# Refining a minibinder against a PqqD family chaperone

The target is a PqqD family peptide modification chaperone from Pseudomonadota: MAASLFSASWYRVAPLRLRLRSHAEIHRQRFRGEVWYVLQDHQTGRFHRLSPSANLMMSLMDGRRTIAAIWDLVGQKSGDDPPTQDEVISLLSQLHSSDLLQGEMPPTSMNWASAPLPPCAEIF

The starting design is a 67-residue minibinder: SLPIMPDPGLHAELLEAARRARSLEDLRRRIREAWRRHSDPDGEPFIEPDLLESIAATVRRVVREER

Computed backbone of the complex, before any changes:
Amino acid sequence: MAASLFSASWYRVAPLRLRLRSHAEIHRQRFRGEVWYVLQDHQTGRFHRLSPSANLMMSLMDGRRTIAAIWDLVGQKSGDDPPTQDEVISLLSQLHSSDLLQGEMPPTSMNWASAPLPPCAEIF
Amino acid sequence: SLPIMPDPGLHAELLEAARRARSLEDLRRRIREAWRRHSDPDGEPFIEPDLLESIAATVRRVVREER
């Protein structure tokens, strides 16, 4: 019932096999009985809050699965609120701009026009 | 949605804490205070010990490398 699940730009990321760079670390935190996840960038000292879906997606990024396969898996596990393809593209663009991604890239450089992730902002 | 998160100023405050801290224990105290100010002031400690230590190590290194 919300924005479209599919993106006309999906083809740009769908076949990519990506993982987080080694200076990116995800921490699990508890606050007032709730669980949330923090992505820490050890190079800059920045950190970002992740939704459960963003955490799951990034945890599945092992450099072997394609983004398309990961999105399918996350959608199966997300119940009523799966991330849209545009949200995934936005996340990947933000991670790329923050120098937090490594792995397979398309032959032509992809113009990922998003700003770096802001500190402590929720992703998704 | 999840609970209120620290605002964007937290990162700058953590780096300043590393610049001003006189010892590792002083840095830990400053990190906890900054975290609390930018989060929910009622929780103590709000931040898990492992994350606290990771933040302390990271911001000390980042500041040292600026100099």
């Amino acid at each position: 019932m919300a924005a479209s699940l599919f993106s006309a730009s999906w083809y740009r990321v769908a076949p990519l096999r990506l993982r987080l760079r080694s200076h990116a670390e995800i921490h699990r935190q508890r606050f007032r009985g709730e669980v949330w996840y923090v992505l820490q960038d050890h190079q800059t000292g920045r950190f970002h809050r992740l939704s459960p879906s963003a955490n799951l997606m990034m945890s599945l990024m092992d450099g072997r699965r394609t983004i398309a396969a990961i999105w399918d898996l996350v959608g199966q596990k997300s119940g009523d609120d799966p991330p849209t393809q545009d949200e995934v593209i936005s996340l990947l663009s933000q991670l790329h701009s923050s120098d937090l991604l490594q792995g397979e890239m398309p032959p032509t450089s992809m113009n990922w026009a998003s700003a770096p992730l802001p500190p402590c902002a929720e992703i998704f | 949605s999840l609970p209120i998160m620290p605002d964007p100023g937290l990162h700058a405050e953590l780096l300043e804490a590393a610049r001003r801290a006189r010892s590792l224990e002083d840095l830990r105290r400053r990190i906890r205070e900054a975290w609390r100010r930018h989060s929910d002031p009622d929780g103590e400690p709000f931040i898990e010990p492992d994350l606290l230590e990771s933040i302390a190590a990271t911001v000390r290194r980042v500041v040292r490398e600026e100099r």

The target site spans strands carrying Phe31 and Gly45 through Leu50, neighboring loops, and helices carrying Ser53 and Leu91. All structures and outcomes here are computed, so every verdict on binding is a prediction rather than a measurement.

Each trial makes replacements in the incumbent, the best binder so far. The first incumbent is the starting design, which has no reliable placement on the target.

## Trial 1

Q: Binder strand residues Ile4 and Met5 and third-helix Arg64 have no established contacts. Does I4E+M5P+R64A strengthen the binder's hold?

A: No, predicted binding stays roughly where it was. The variant also lacks a reliable placement, so contacts offer no explanation.

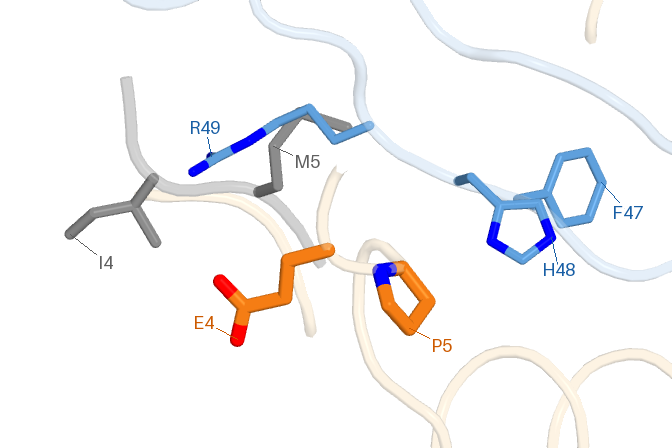
I4E and M5P near target Phe47, His48 and Arg49, with old side chains gray, new ones orange and target residues blue. Only one of the repeated predictions is pictured each time, with dashes for its possible hydrogen bonds; a bond that most other predictions lack is treated as absent in the text.

## Trial 2

Q: Binder loop residues Leu2 and Asp40 have no known partners. Which binds more tightly, the L2N+D40N variant or the incumbent?

A: Neither; they look equivalent in prediction. Asn2 grazes target Ser51 and Phe124, and Asn40 rests on target Phe31, apparently too little to matter. The starting design stays.

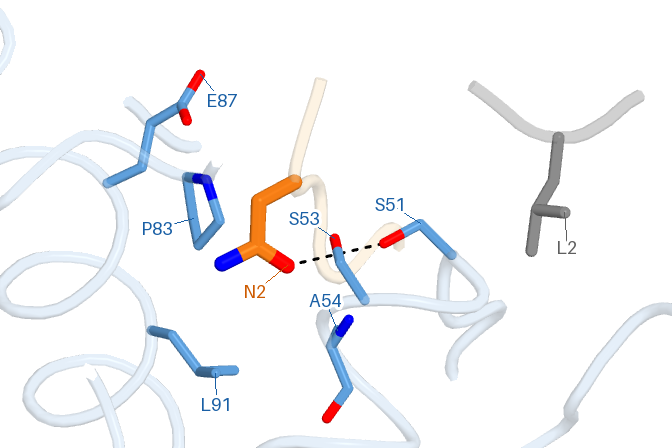
L2N with target Ser51, Ser53, Pro83 and Leu91.

## Trial 3

Q: Neither the binder's Leu2 nor its third-helix Leu51 has defined contacts. Would the L2F+L51H variant be preferred for engaging the target?

A: No, the incumbent is predicted to bind better. Neither design docks convincingly, leaving the cause unclear.

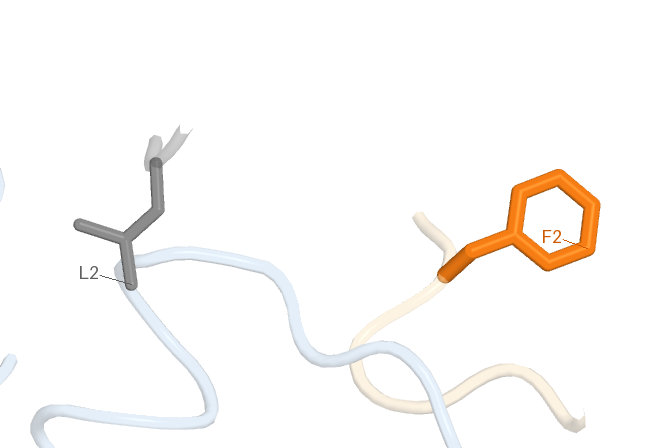
L2F, with no target residue near enough to draw.

## Trial 4

Q: The binder's Pro6 (strand), Pro8 (first helix) and Ser39 (second helix) have no settled partners. Should I expect P6L+P8E+S39T to boost binding?

A: Yes, a boost is predicted, and this variant becomes the incumbent. Leu6 lies against target Arg46 and His48, Glu8 forms a salt bridge with that arginine, and Thr39 brushes target Phe31 and Arg49. Removing prolines restores backbone NH groups and may help the binder pair with the target's strand, though no replacement can be credited alone.

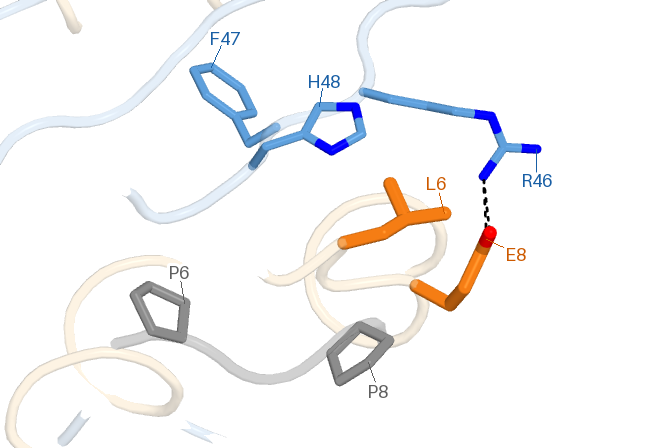
P6L and P8E with target Arg46, Phe47 and His48.

## Trial 5

Q: In the binder's strand, Ile4 now nestles against target His48, Leu50, Leu91 and Gln94. Does I4E strengthen the hold?

A: No, predicted binding gets weaker. Glu4 finds no lasting partner, and binder Leu2 leaves target Ser53, Pro83 and Val88, although binder Phe46 gains a backbone hydrogen bond to target Gln29. A carboxylate probably suits this leucine-lined patch poorly, since burying a charge is costly.

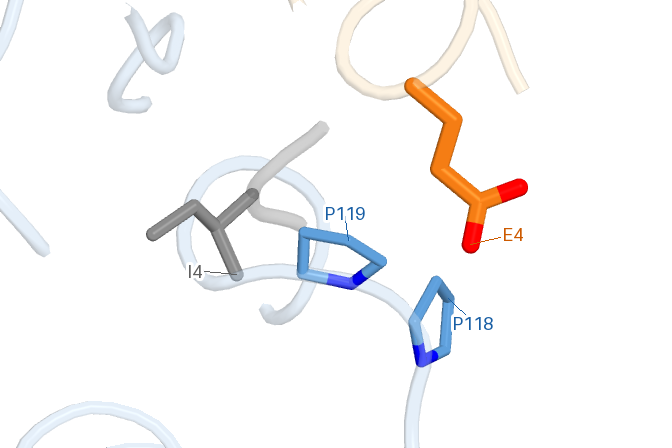
I4E with target Pro118 and Pro119.

## Trial 6

Q: In the binder's loops, Ser1 makes a backbone hydrogen bond to target Ser51 and Ile47 grazes target Gln29. Binder Leu51 covers target His27, Gln29 and Phe47. Which binds more tightly, S1G+I47L+L51S or the incumbent?

A: The incumbent does, by a large predicted margin. The variant has no dependable placement. Trading leucine for a small polar serine may remove important packing, but the other replacements could contribute.

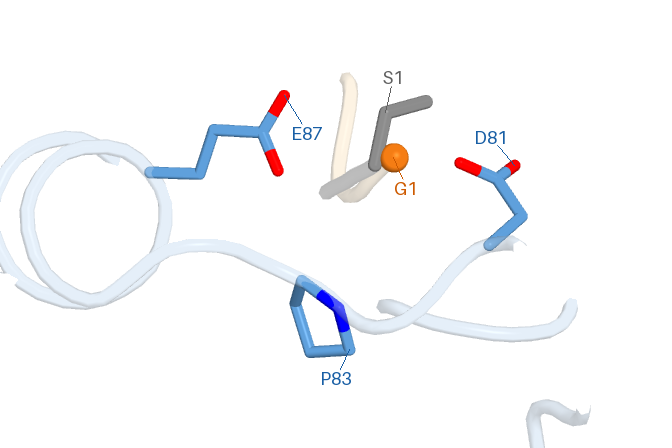
S1G with target Asp81, Pro83 and Glu87.

## Trial 7

Q: Binder Leu2 sits among target Ser53, Ala54, Pro83, Glu87, Val88 and Leu91, while the binder's loop residue Gly43 skims target Arg32. Would L2N+G43D be preferred?

A: No, the incumbent binds better in the model. Asp43 meets target Phe31, but Asn2 only brushes target Ser51 and Phe124, and binder Pro3, Ile4 and Leu6 lose some packing. Polar asparagine probably fails to anchor this segment in a partly nonpolar pocket.

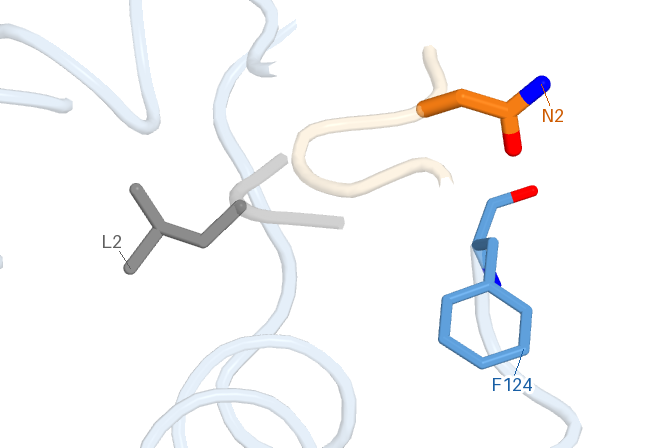
L2N with target Phe124.

## Trial 8

Q: Binder Leu2 fills that pocket. In the binder's loop, Asp40 touches target Phe31 and pairs with target Arg32, while Phe46 grazes target Arg30 and Phe31. Should I expect L2R+D40Y+F46Y to boost binding?

A: No, expect a decline. The binder shifts, with Arg2 making a backbone hydrogen bond to target Arg49. Tyr40 keeps target Phe31 but lacks the salt bridge, and Tyr46 makes only light contact. Losing both the pocket packing and the charge pair plausibly explains the drop.

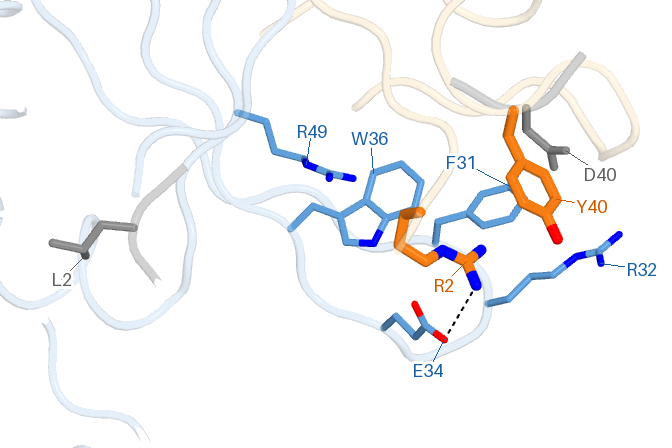
L2R and D40Y with target Phe31, Arg32, Trp36 and Arg49.

## Trial 9

Q: Binder Ile4 occupies the patch around target Leu50, and third-helix Arg61 hydrogen-bonds to the backbone of target His42. Does I4V+R61E strengthen the hold?

A: No, modelled binding weakens, and the placement becomes uncertain. Valine may underfill the patch, and glutamate's side chain cannot donate arginine's hydrogen bond. Either could be responsible.

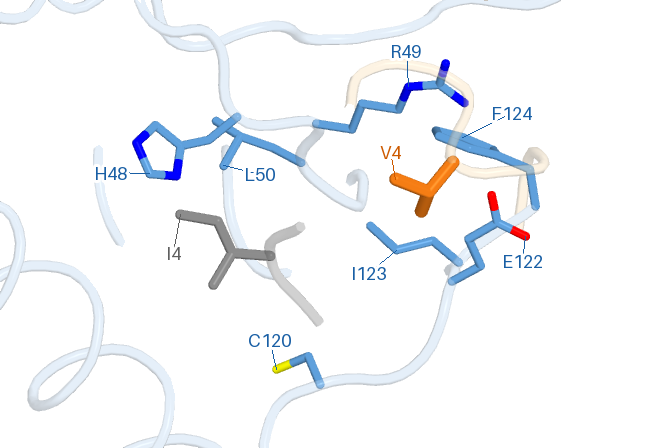
I4V, overlaid on the earlier pose, with target His48, Arg49 and Leu50.

## Trial 10

Q: Binder Asp40 engages target Phe31 and Arg32. On the binder's third helix, Ile55 contacts target Phe47 and Val62 skims target Gln43, Thr44 and Gly45. Which binds more tightly, D40E+I55L+V62I or the incumbent?

A: Neither; the predictions look equivalent, so the incumbent stays. Leu55 retains target Phe47 and Ile62 settles on target Thr44, but Glu40 lacks the salt bridge, and a shifted pose costs binder Leu2 some packing. Gains and losses may cancel.

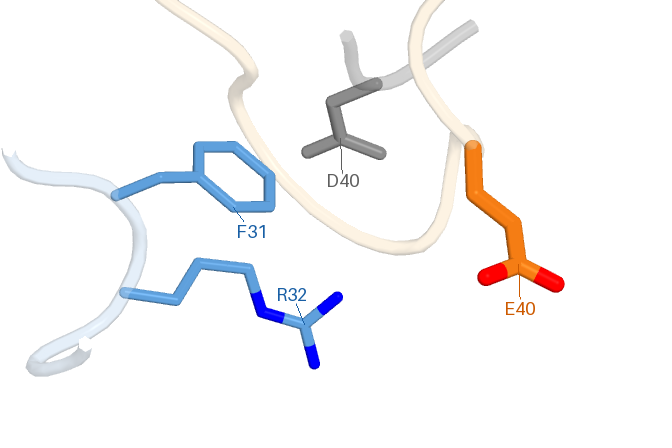
D40E with target Phe31 and Arg32.

## Trial 11

Q: Binder loop residue Asp7 pairs backbones with target Phe47 and forms a salt bridge with target Arg49. On the binder's third helix, Leu51 covers target His27, Gln29 and Phe47, and Thr58 meets target His42. Would D7W+L51Q+T58H be preferred?

A: No, the incumbent is predicted to bind far better. No reliable pose remains. Removing a charge pair while making a nonpolar contact polar is probably too disruptive, though the individual effects are unresolved.

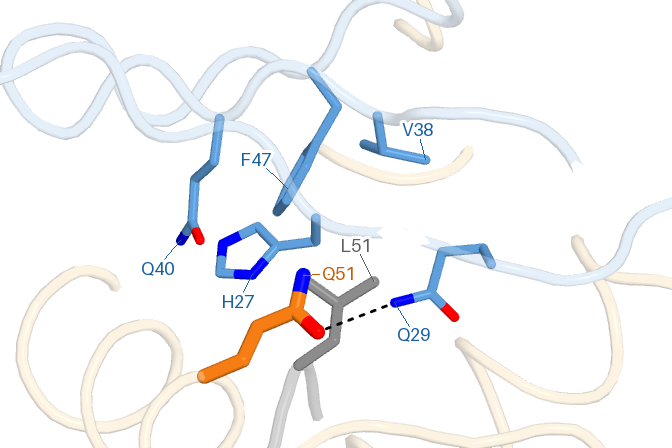
L51Q with target His27, Gln29, Val38, Gln40 and Phe47.

## Trial 12

Q: His11, in the binder's first helix, lies against target Gly45 and Arg46 and hydrogen-bonds to the glycine's backbone. Should I expect H11R to boost binding?

A: No, a decline is predicted. This replacement alone leaves the docking uncertain. The compact histidine ring likely fits close to the target backbone in a way that long, flexible arginine cannot, and target Arg46 may repel the added charge.

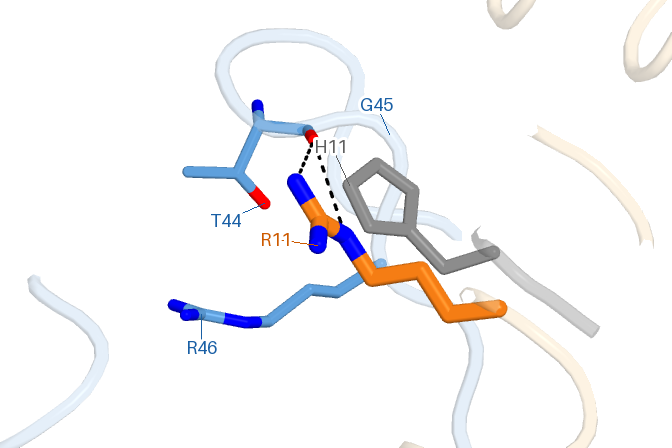
H11R with target Thr44, Gly45 and Arg46.

## Trial 13

Q: Binder strand residue Leu6 rests on target Arg46 and His48. Does L6I strengthen the hold?

A: No, computed binding stays about the same, and leucine is retained. Ile6 keeps only target His48, and binder Pro3 loses its contacts with target Ser51. New packing between binder Phe46 and target Phe31 may compensate.

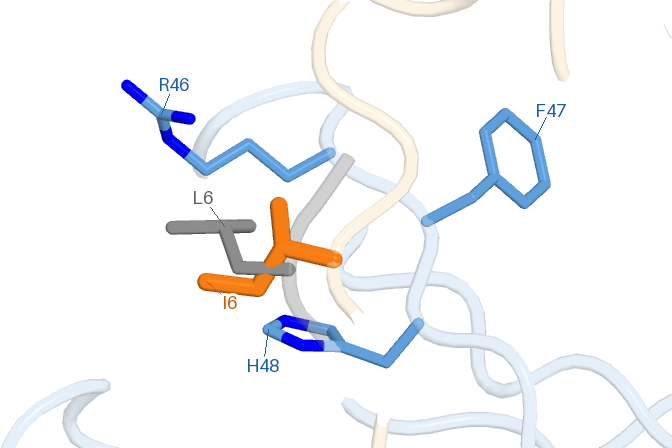
L6I with target Arg46, Phe47 and His48.

## Trial 14

Q: Binder Leu51 covers target His27, Gln29 and Phe47. Which binds more tightly, the L51M variant or the incumbent?

A: Neither is predicted to be tighter, so leucine stays. Met51 still covers target His27 and Phe47. Binder Ser54 and Arg61 gain hydrogen bonds to target His42 and Gln43 respectively, while binder Trp35 leaves target Val38. Methionine seems to preserve the nonpolar bulk this surface favors.

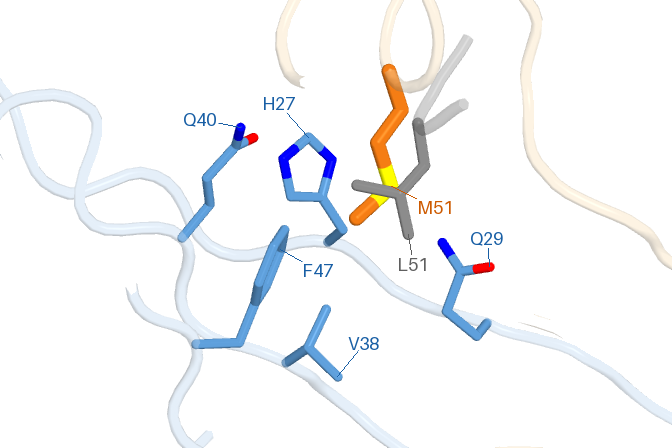
L51M with target His27, Gln29, Val38, Gln40 and Phe47.

## Trial 15

Q: Binder Leu2 occupies the pocket between target Ser53 and Leu91, while third-helix Val59 has no consistent partner. Would L2F+V59M be preferred?

A: Yes, it is predicted to bind far better and becomes the incumbent. Met59 reaches target Gly45, and binder Arg61 gains a hydrogen bond to the backbone of target Gln43. Yet Phe2 merely grazes target Gln94, and binder Pro3 and Trp35 lose some packing. Methionine's reach may help, but neither replacement is isolated, and the contacts do not explain so large a gain.

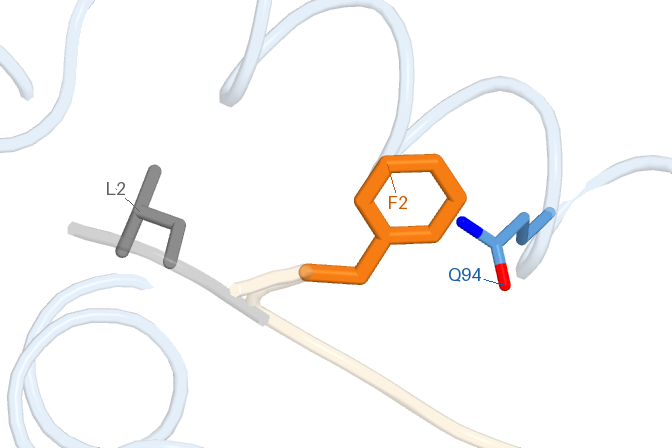
L2F with target Gln94.

## Trial 16

Q: Binder loop residue Pro3 shares a backbone-to-backbone hydrogen bond with target Ser51. Should I expect P3A to boost binding?

A: Yes, a boost is expected, and Ala3 joins the incumbent. It keeps that bond and adds another to target Ser51. The backbone of binder Ser1 now bonds to target Ser51 and Ser53, and binder Phe2 settles against the latter. Removing the rigid proline ring probably lets the chain's end fit more closely.

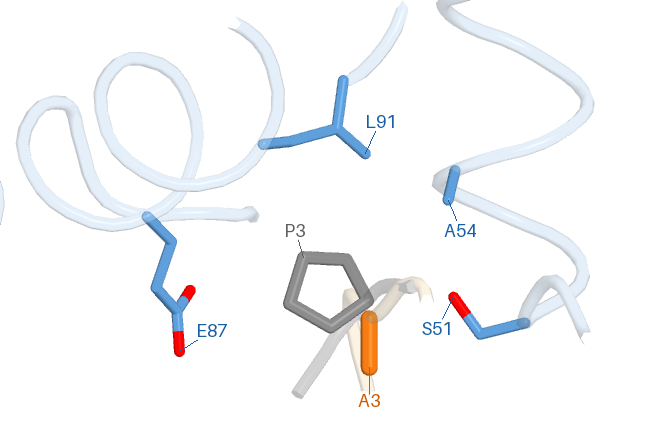
P3A with target Ser51, Ala54, Glu87 and Leu91.

## Trial 17

Q: In the binder, Ala3 bonds to target Ser51, second-helix Trp35 lies on target Gln29 and Phe47, and third-helix Ser54 hydrogen-bonds to target Gln40. Does A3L+W35Q+S54L strengthen the hold?

A: No, predicted binding gets far weaker. The binder shifts: Leu3 only brushes target Arg49, Gln35 has no lasting partner, and Phe2 and Ile4 lose some packing. Leu54 covers target His27, Gln40 and Phe47, and binder Glu44 pairs with target Arg32, but such gains apparently cannot offset the lost backbone bonds and aromatic packing.

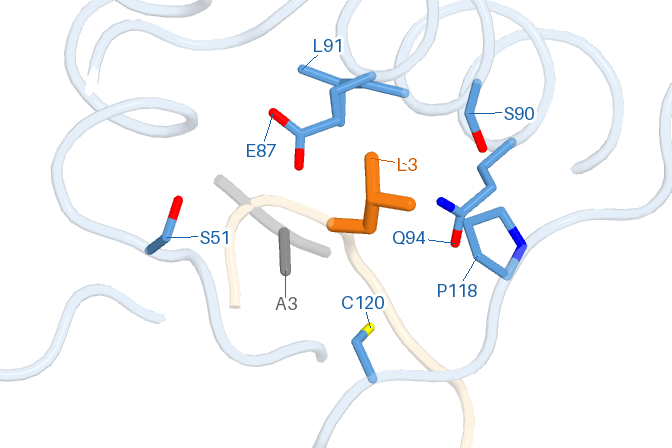
A3L with target Ser51, Glu87, Leu91 and Gln94.

## What this target wants

The best design comes from trial 16 and carries L2F+P3A+P6L+P8E+S39T+V59M. It has a confidently modelled interface and is predicted to bind far better than the start.

Its sequence is: SFAIMLDEGLHAELLEAARRARSLEDLRRRIREAWRRHTDPDGEPFIEPDLLESIAATMRRVVREER

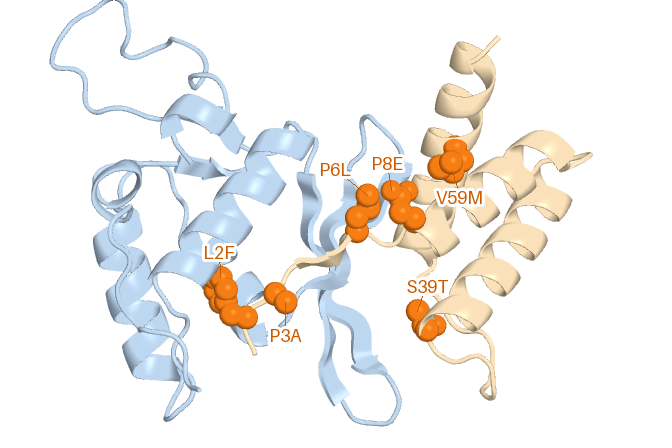
The final complex, with the target pale blue, the binder pale orange and side chains that differ from the start as orange spheres.

The predictions favor an extended binder segment whose Ala3, Met5 and Asp7 pair backbones with target Ser51, Arg49 and Phe47. Alanine is preferred to proline at position 3. Nonpolar side chains anchor this segment: Phe2 in the pocket around target Ala54, Met57 and Val88, Ile4 against target Leu50 and Leu91, and Leu6 over target Arg46 and His48.

They also favor nonpolar or aromatic cover for target Phe47, supplied by binder Leu10, Leu14, Trp35, Leu51 and Ile55, with methionine tolerated at 51. Binder His11 and Met59 fit against target Gly45, while binder Arg61 donates hydrogen bonds to the neighboring target loop. Acidic side chains meet the arginines: binder Asp7 pairs with target Arg49, and binder Asp40 and Asp42 with target Arg32.

The clearest choices to avoid are glutamate at binder position 4 and arginine at 11, each unfavorable alone in prediction. Once the binder is docked, polar replacements at 2, 35 or 51 and loss of Asp7 or Arg61 also accompany weaker predicted binding, although that evidence comes only from combined replacements.